The target is a nitroreductase domain-containing protein from Actinomycetota.

Target sequence: MGWFRRRRREARVAREDRQVPDALRDHLTHFVATRRGVEAWVEQPTSFNKPSLLLVAADGESTRRGLPSAAYGYEFAARCNIPCYDAGVVPYPKRMREYGLRAKRARQ

Starting nanobody sequence: EVQLVESGGGVVQPGRSLRLSCAASGFSISNNPMHWVRQAPGKGLEWIGNIDWDGDTNYNPSLKSLVTISRDDSTNTLYLQMNSLRAEDTAIYYCARLIIVRASGTITAASWGKGTLVTVSS

Every structure and change in binding described here is a computed prediction, and none has been measured.

## Arg102Ile

Arg102Ile, in the binder's CDR3, scores level with the starting sequence, which remains the working design. Both side chains rest against target Tyr74, so this contact does not seem to need arginine's charge. Binder Ile100 loses its own contact with that ring at no apparent cost.

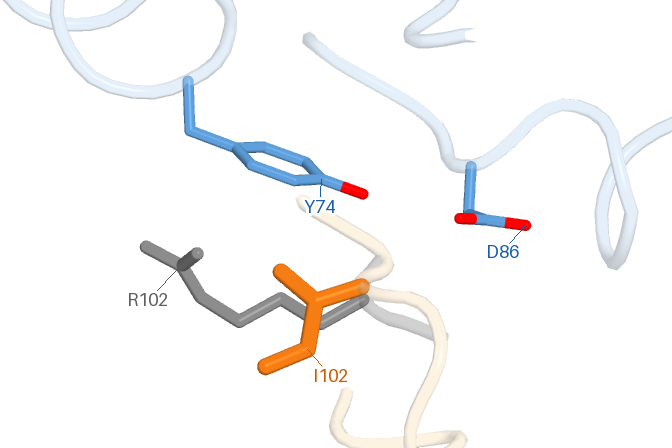
Arg102Ile is shown with the old side chain in gray, the new one in orange, and target Tyr74 and Asp86 in blue. In every panel, a dashed line is a polar contact in that particular model; the text follows the consensus of the predictions, so the two can differ.

## Pro33Arg

The CDR1 mutation Pro33Arg is disfavored by the calculation. Proline sits against target Glu39, and arginine keeps that contact while adding a salt bridge. However, it also brings positive charge close to target Arg95, which may outweigh the gain.

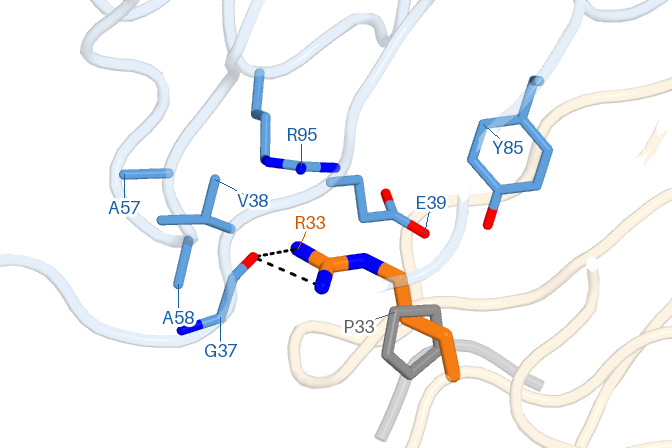
Pro33Arg is shown with target residues including Glu39, Tyr85 and Arg95.

## Ala103Lys

Ala103Lys in CDR3 leaves the modelled interaction essentially unchanged. Lysine keeps alanine's contact with target Asp86 and reaches target Gln44, while binder Ile100 loses touch with target Cys84. The extra reach brings no net benefit, and alanine stays.

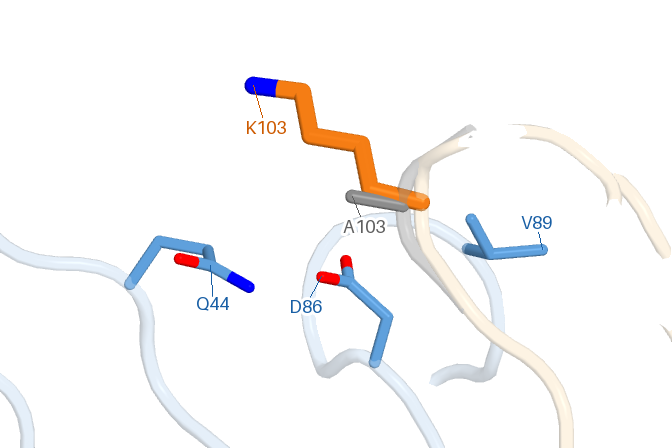
Ala103Lys appears with target Gln44, Asp86 and Val89.

## Arg102Met

The Arg102Met mutant is about as likely to bind as the working design, by the model, and is not kept. Methionine takes over the contact with target Tyr74, again suggesting that charge matters little here. Binder Ile100 no longer meets target Cys84.

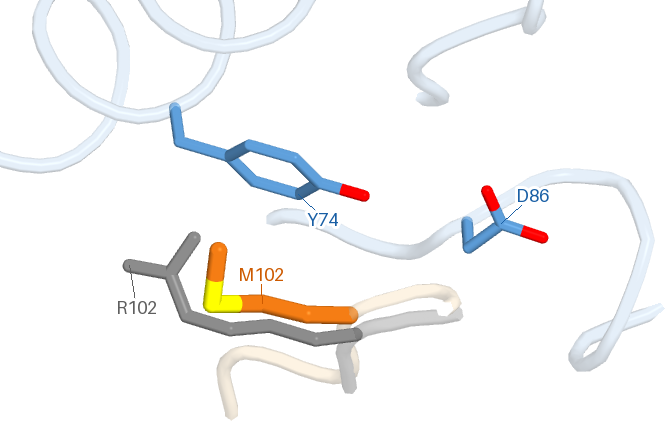
Arg102Met is drawn beside target Tyr74 and Asp86.

## Val101Tyr

With Val101Tyr in CDR3, the modelled interaction gets much weaker. Valine lies against target Tyr85, Val89 and Val90, and its backbone hydrogen-bonds to the backbone of target Cys84 and Asp86. Tyrosine preserves all of this except the Tyr85 contact, so its large ring probably fits the patch poorly.

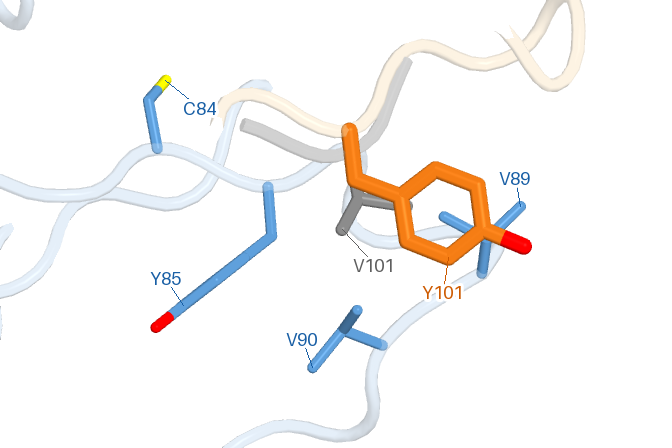
Val101Tyr is shown with target Cys84, Tyr85, Val89 and Val90.

## His35Tyr

His35Tyr in CDR1 scores far below the working design. Histidine both touches and hydrogen-bonds to target Tyr85. Tyrosine does the same and adds a hydrogen bond to target Glu39, so the contacts do not explain the drop. The larger ring may be hard to accommodate.

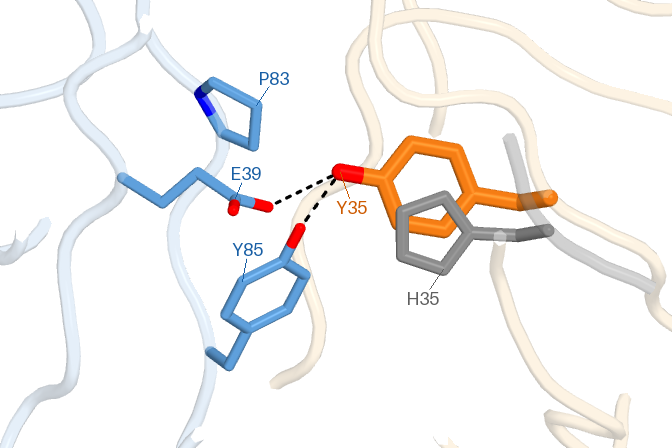
His35Tyr appears with target Glu39, Pro83 and Tyr85.

## Asp54Tyr and Arg102Leu

Combining Asp54Tyr in CDR2 with Arg102Leu makes no real difference to the score, and neither is retained. Aspartate only grazes target Ala58 and Arg95, whereas tyrosine settles against target Ala58 and Asp59. Leucine maintains the contact with target Tyr74. Binder Trp53 and Ala103 pick up target Arg36 and Gln44, respectively, while binder Ile100 loses target Cys84.

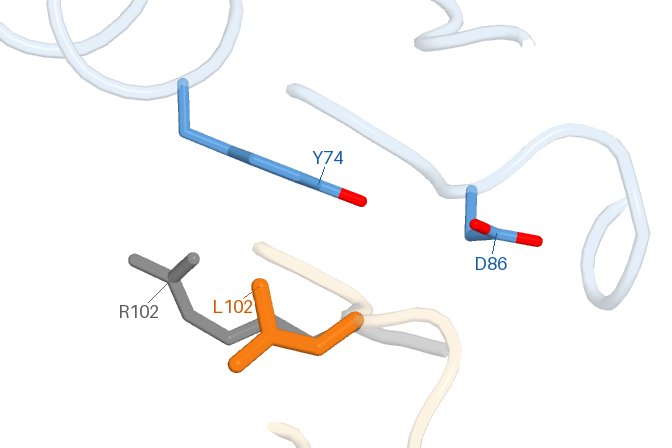
Arg102Leu is drawn with target Tyr74 and Asp86.

## Val101Trp

Val101Trp is inferior by the score. Of valine's contacts, tryptophan keeps only the backbone hydrogen bond to target Cys84 and the packing against target Val89. Neighboring binder Ile100 also comes away from target Tyr74 and Cys84, suggesting that the bulky ring disturbs how CDR3 lies along the target strand.

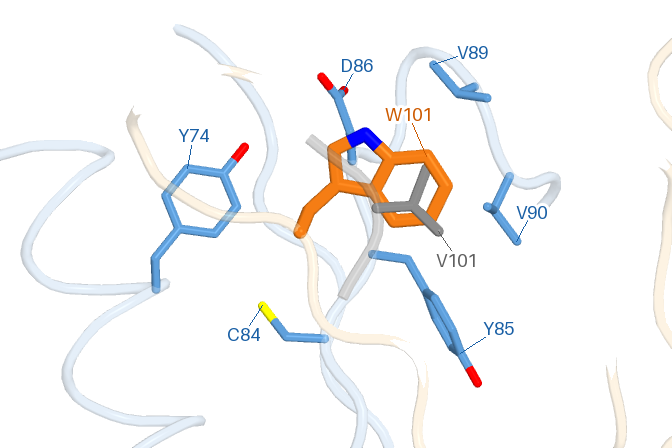
Val101Trp is shown among target residues including Cys84, Tyr85, Asp86 and Val89.

## Ile99Val

The calculation favors Ile99Val in CDR3, and this mutant becomes the working design. The backbone hydrogen bond to target Cys84 persists, but valine, one carbon smaller, gives up isoleucine's contact with target Tyr85. That contact may have been crowding the ring.

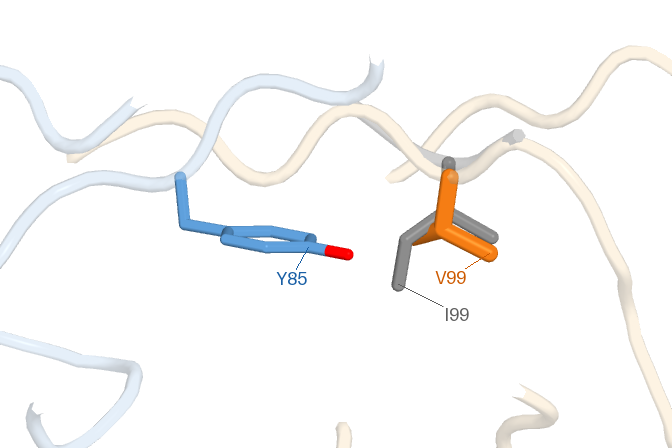
Ile99Val appears beside target Tyr85.

## Pro33Arg with Val99 present

On the Val99 background, Pro33Arg scores far below the working design. As before, arginine adds a salt bridge to proline's contact with target Glu39 but sits near target Arg95. Charge repulsion, or the loss of proline's rigidity, could account for both results.

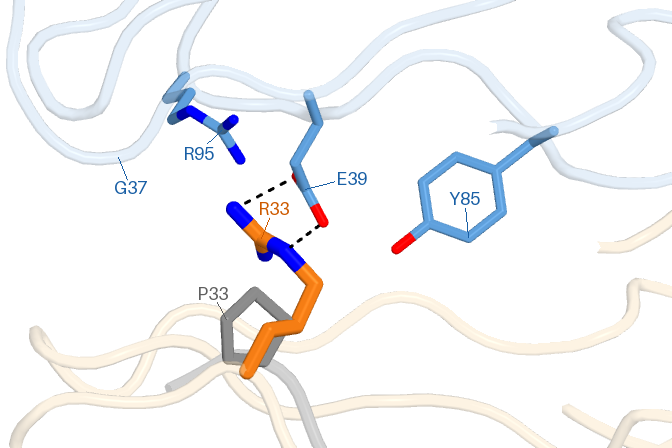
Pro33Arg is drawn with target Gly37, Glu39, Tyr85 and Arg95.

## His35Ile

The His35Ile mutant is much less likely to bind, by the model. Isoleucine loses histidine's hydrogen bond and packing with target Tyr85 and finds no stable partner. Binder Val101 also loses a backbone hydrogen bond to target Tyr74, although framework Trp47 gains target Val89. Taken with His35Tyr, this suggests that both the size and polarity of histidine matter.

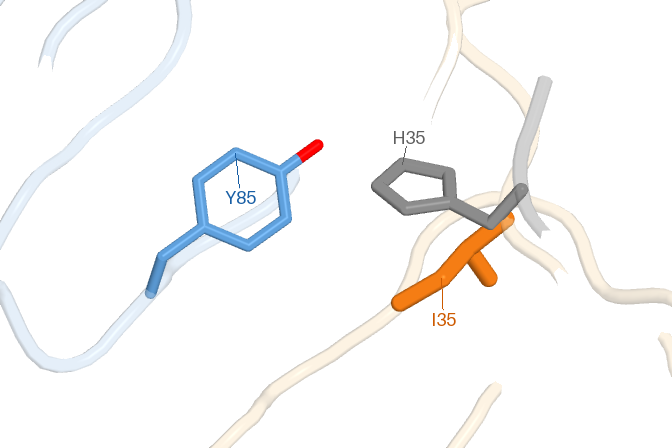
His35Ile is shown with target Tyr85.

## Trp53Gln and Ile100Thr

With Trp53Gln in CDR2 and Ile100Thr in CDR3, the modelled interaction gets stronger, and both join the working design. Where tryptophan leaned on target Ala58, glutamine meets target Gly37 and hydrogen-bonds to its backbone, a plausible match for a loop. Threonine keeps isoleucine's contact with target Tyr74 but drops target Cys84, and binder Leu98 gains target Asn81. Since the mutations come together, neither can be credited alone.

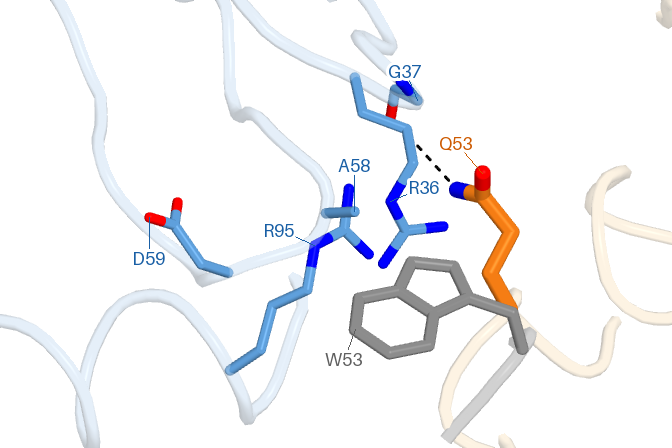
Trp53Gln appears with target residues including Arg36, Gly37 and Ala58.

## Asp52Trp

Asp52Trp in CDR2 is disfavored by the calculation. Aspartate forms a salt bridge with target Arg95, which tryptophan trades for a hydrogen bond to target Glu39 and packing against target Trp41 and Pro93. Several CDR3 contacts shift too. The charge pair appears to be worth more than the added surface.

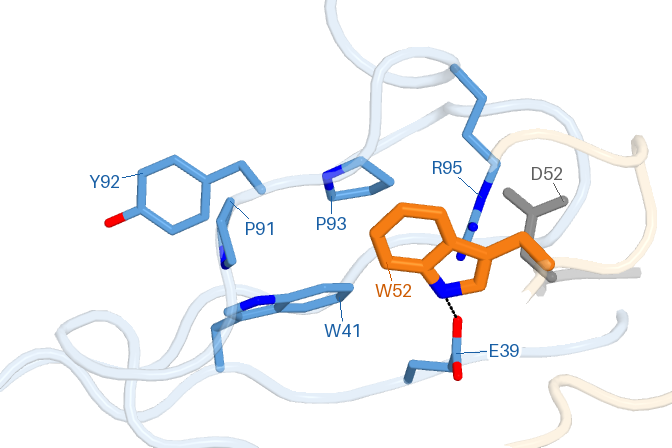
Asp52Trp is drawn with target residues including Glu39, Trp41, Pro93 and Arg95.

## Val101Leu

Val101Leu is superior by the score and is carried forward. Leucine preserves the backbone pairing with target Cys84 and Asp86 and still touches target Tyr85 and Val89, though it loses target Val90 and the backbone hydrogen bond to target Tyr74. Unlike the aromatic replacements, it seems to add bulk without sacrificing Tyr85. Among other shifts, binder Asp54 now meets target Arg95, and binder Asp56 is no longer near the like charge of target Glu98, which may also help.

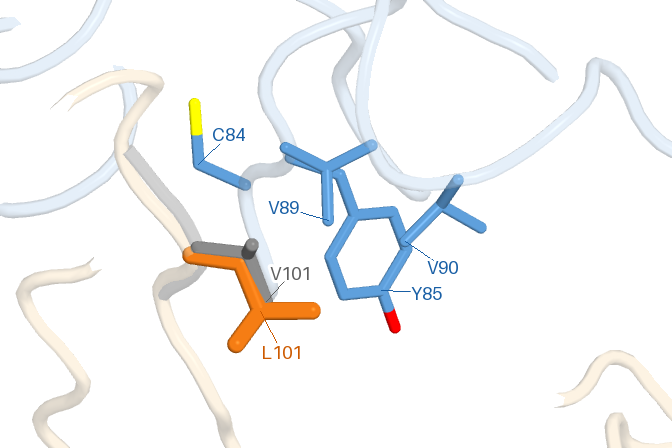
Val101Leu is shown with target Cys84, Tyr85, Val89 and Val90.

## Asp54Ala

Asp54Ala scores about the same as the working design, so aspartate stays. Alanine also touches target Arg95, suggesting that this position does not need a negative charge. Binder Gln53 gains target Ala58, while binder Trp47 and Leu101 lose target Val89.

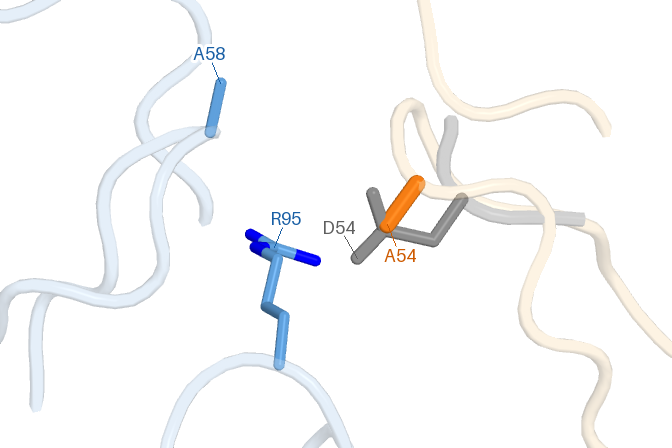
Asp54Ala appears with target Ala58 and Arg95.

## Val99Ile

The reversion Val99Ile makes the modelled interaction much weaker. Isoleucine restores the contact with target Tyr85 and leaves the backbone bond to target Cys84 intact. This agrees with the earlier swap in the opposite direction and supports the idea of crowding.

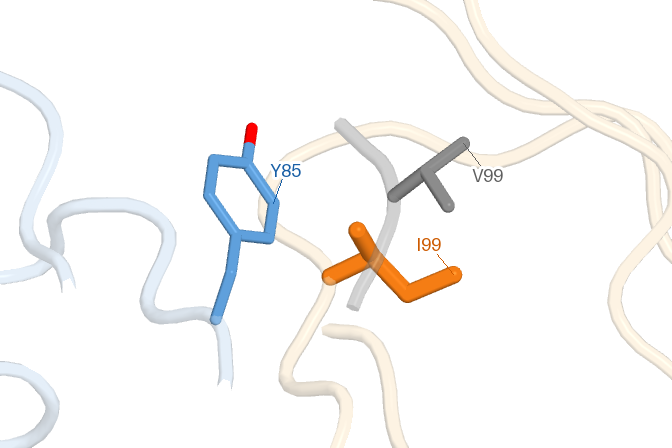
Val99Ile is drawn beside target Tyr85.

## Leu101Asp

Leu101Asp is strongly disfavored by the calculation. The model cannot place this mutant reliably, so its contacts are unknown. Leucine lies against target Tyr85 and Val89, and burying a carboxylate there, near target Asp86, would probably be costly.

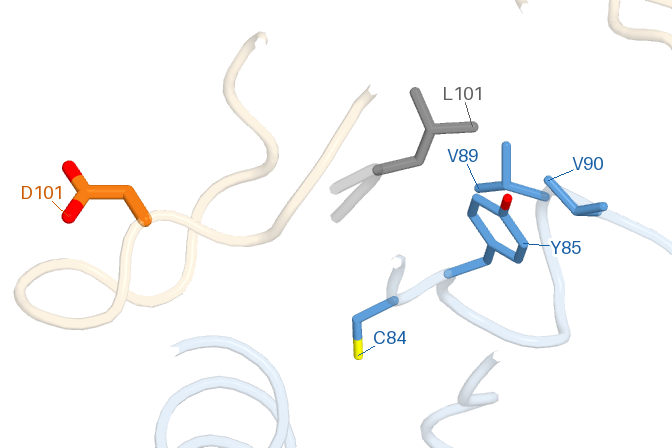
Leu101Asp is overlaid on the working design's pose, with target Cys84, Tyr85, Val89 and Val90.

## What the predictions favor

The best design of the series carries Trp53Gln, Ile99Val, Ile100Thr and Val101Leu. It scores far above the start, and its interface is predicted with confidence.

Final sequence: EVQLVESGGGVVQPGRSLRLSCAASGFSISNNPMHWVRQAPGKGLEWIGNIDQDGDTNYNPSLKSLVTISRDDSTNTLYLQMNSLRAEDTAIYYCARLVTLRASGTITAASWGKGTLVTVSS

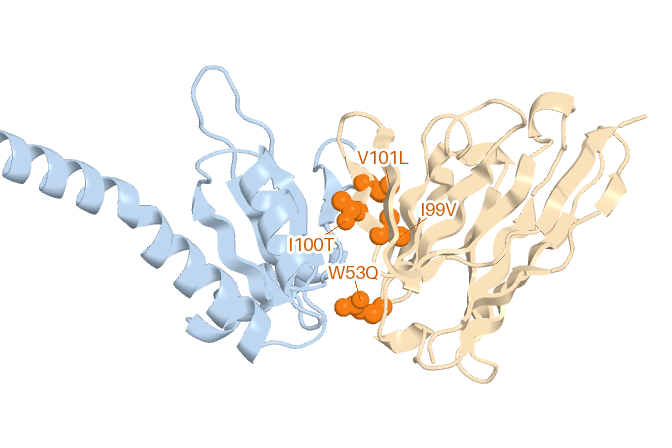
The whole complex is shown with the target in pale blue, the binder in pale orange, and side chains that differ from the start as orange spheres.

The predictions favor a CDR3 that pairs its backbone with the target strand from Cys84 to Asp86, through binder positions 99 and 101. Valine is preferred to the larger isoleucine at 99. Position 101 calls for an aliphatic side chain, with leucine ahead of valine, while aromatic rings and aspartate are best avoided.

Around that core, the model prefers binder His35 against target Tyr85, binder Asp52 paired with target Arg95, and proline over arginine at binder position 33. Binder Gln53 and Thr100 are favored as a pair, and positions 54, 102 and 103 tolerate the replacements tried. Extra contacts alone are a poor guide on this surface: the predictions favor a close fit around target Tyr85 and no added positive charge beside target Arg95.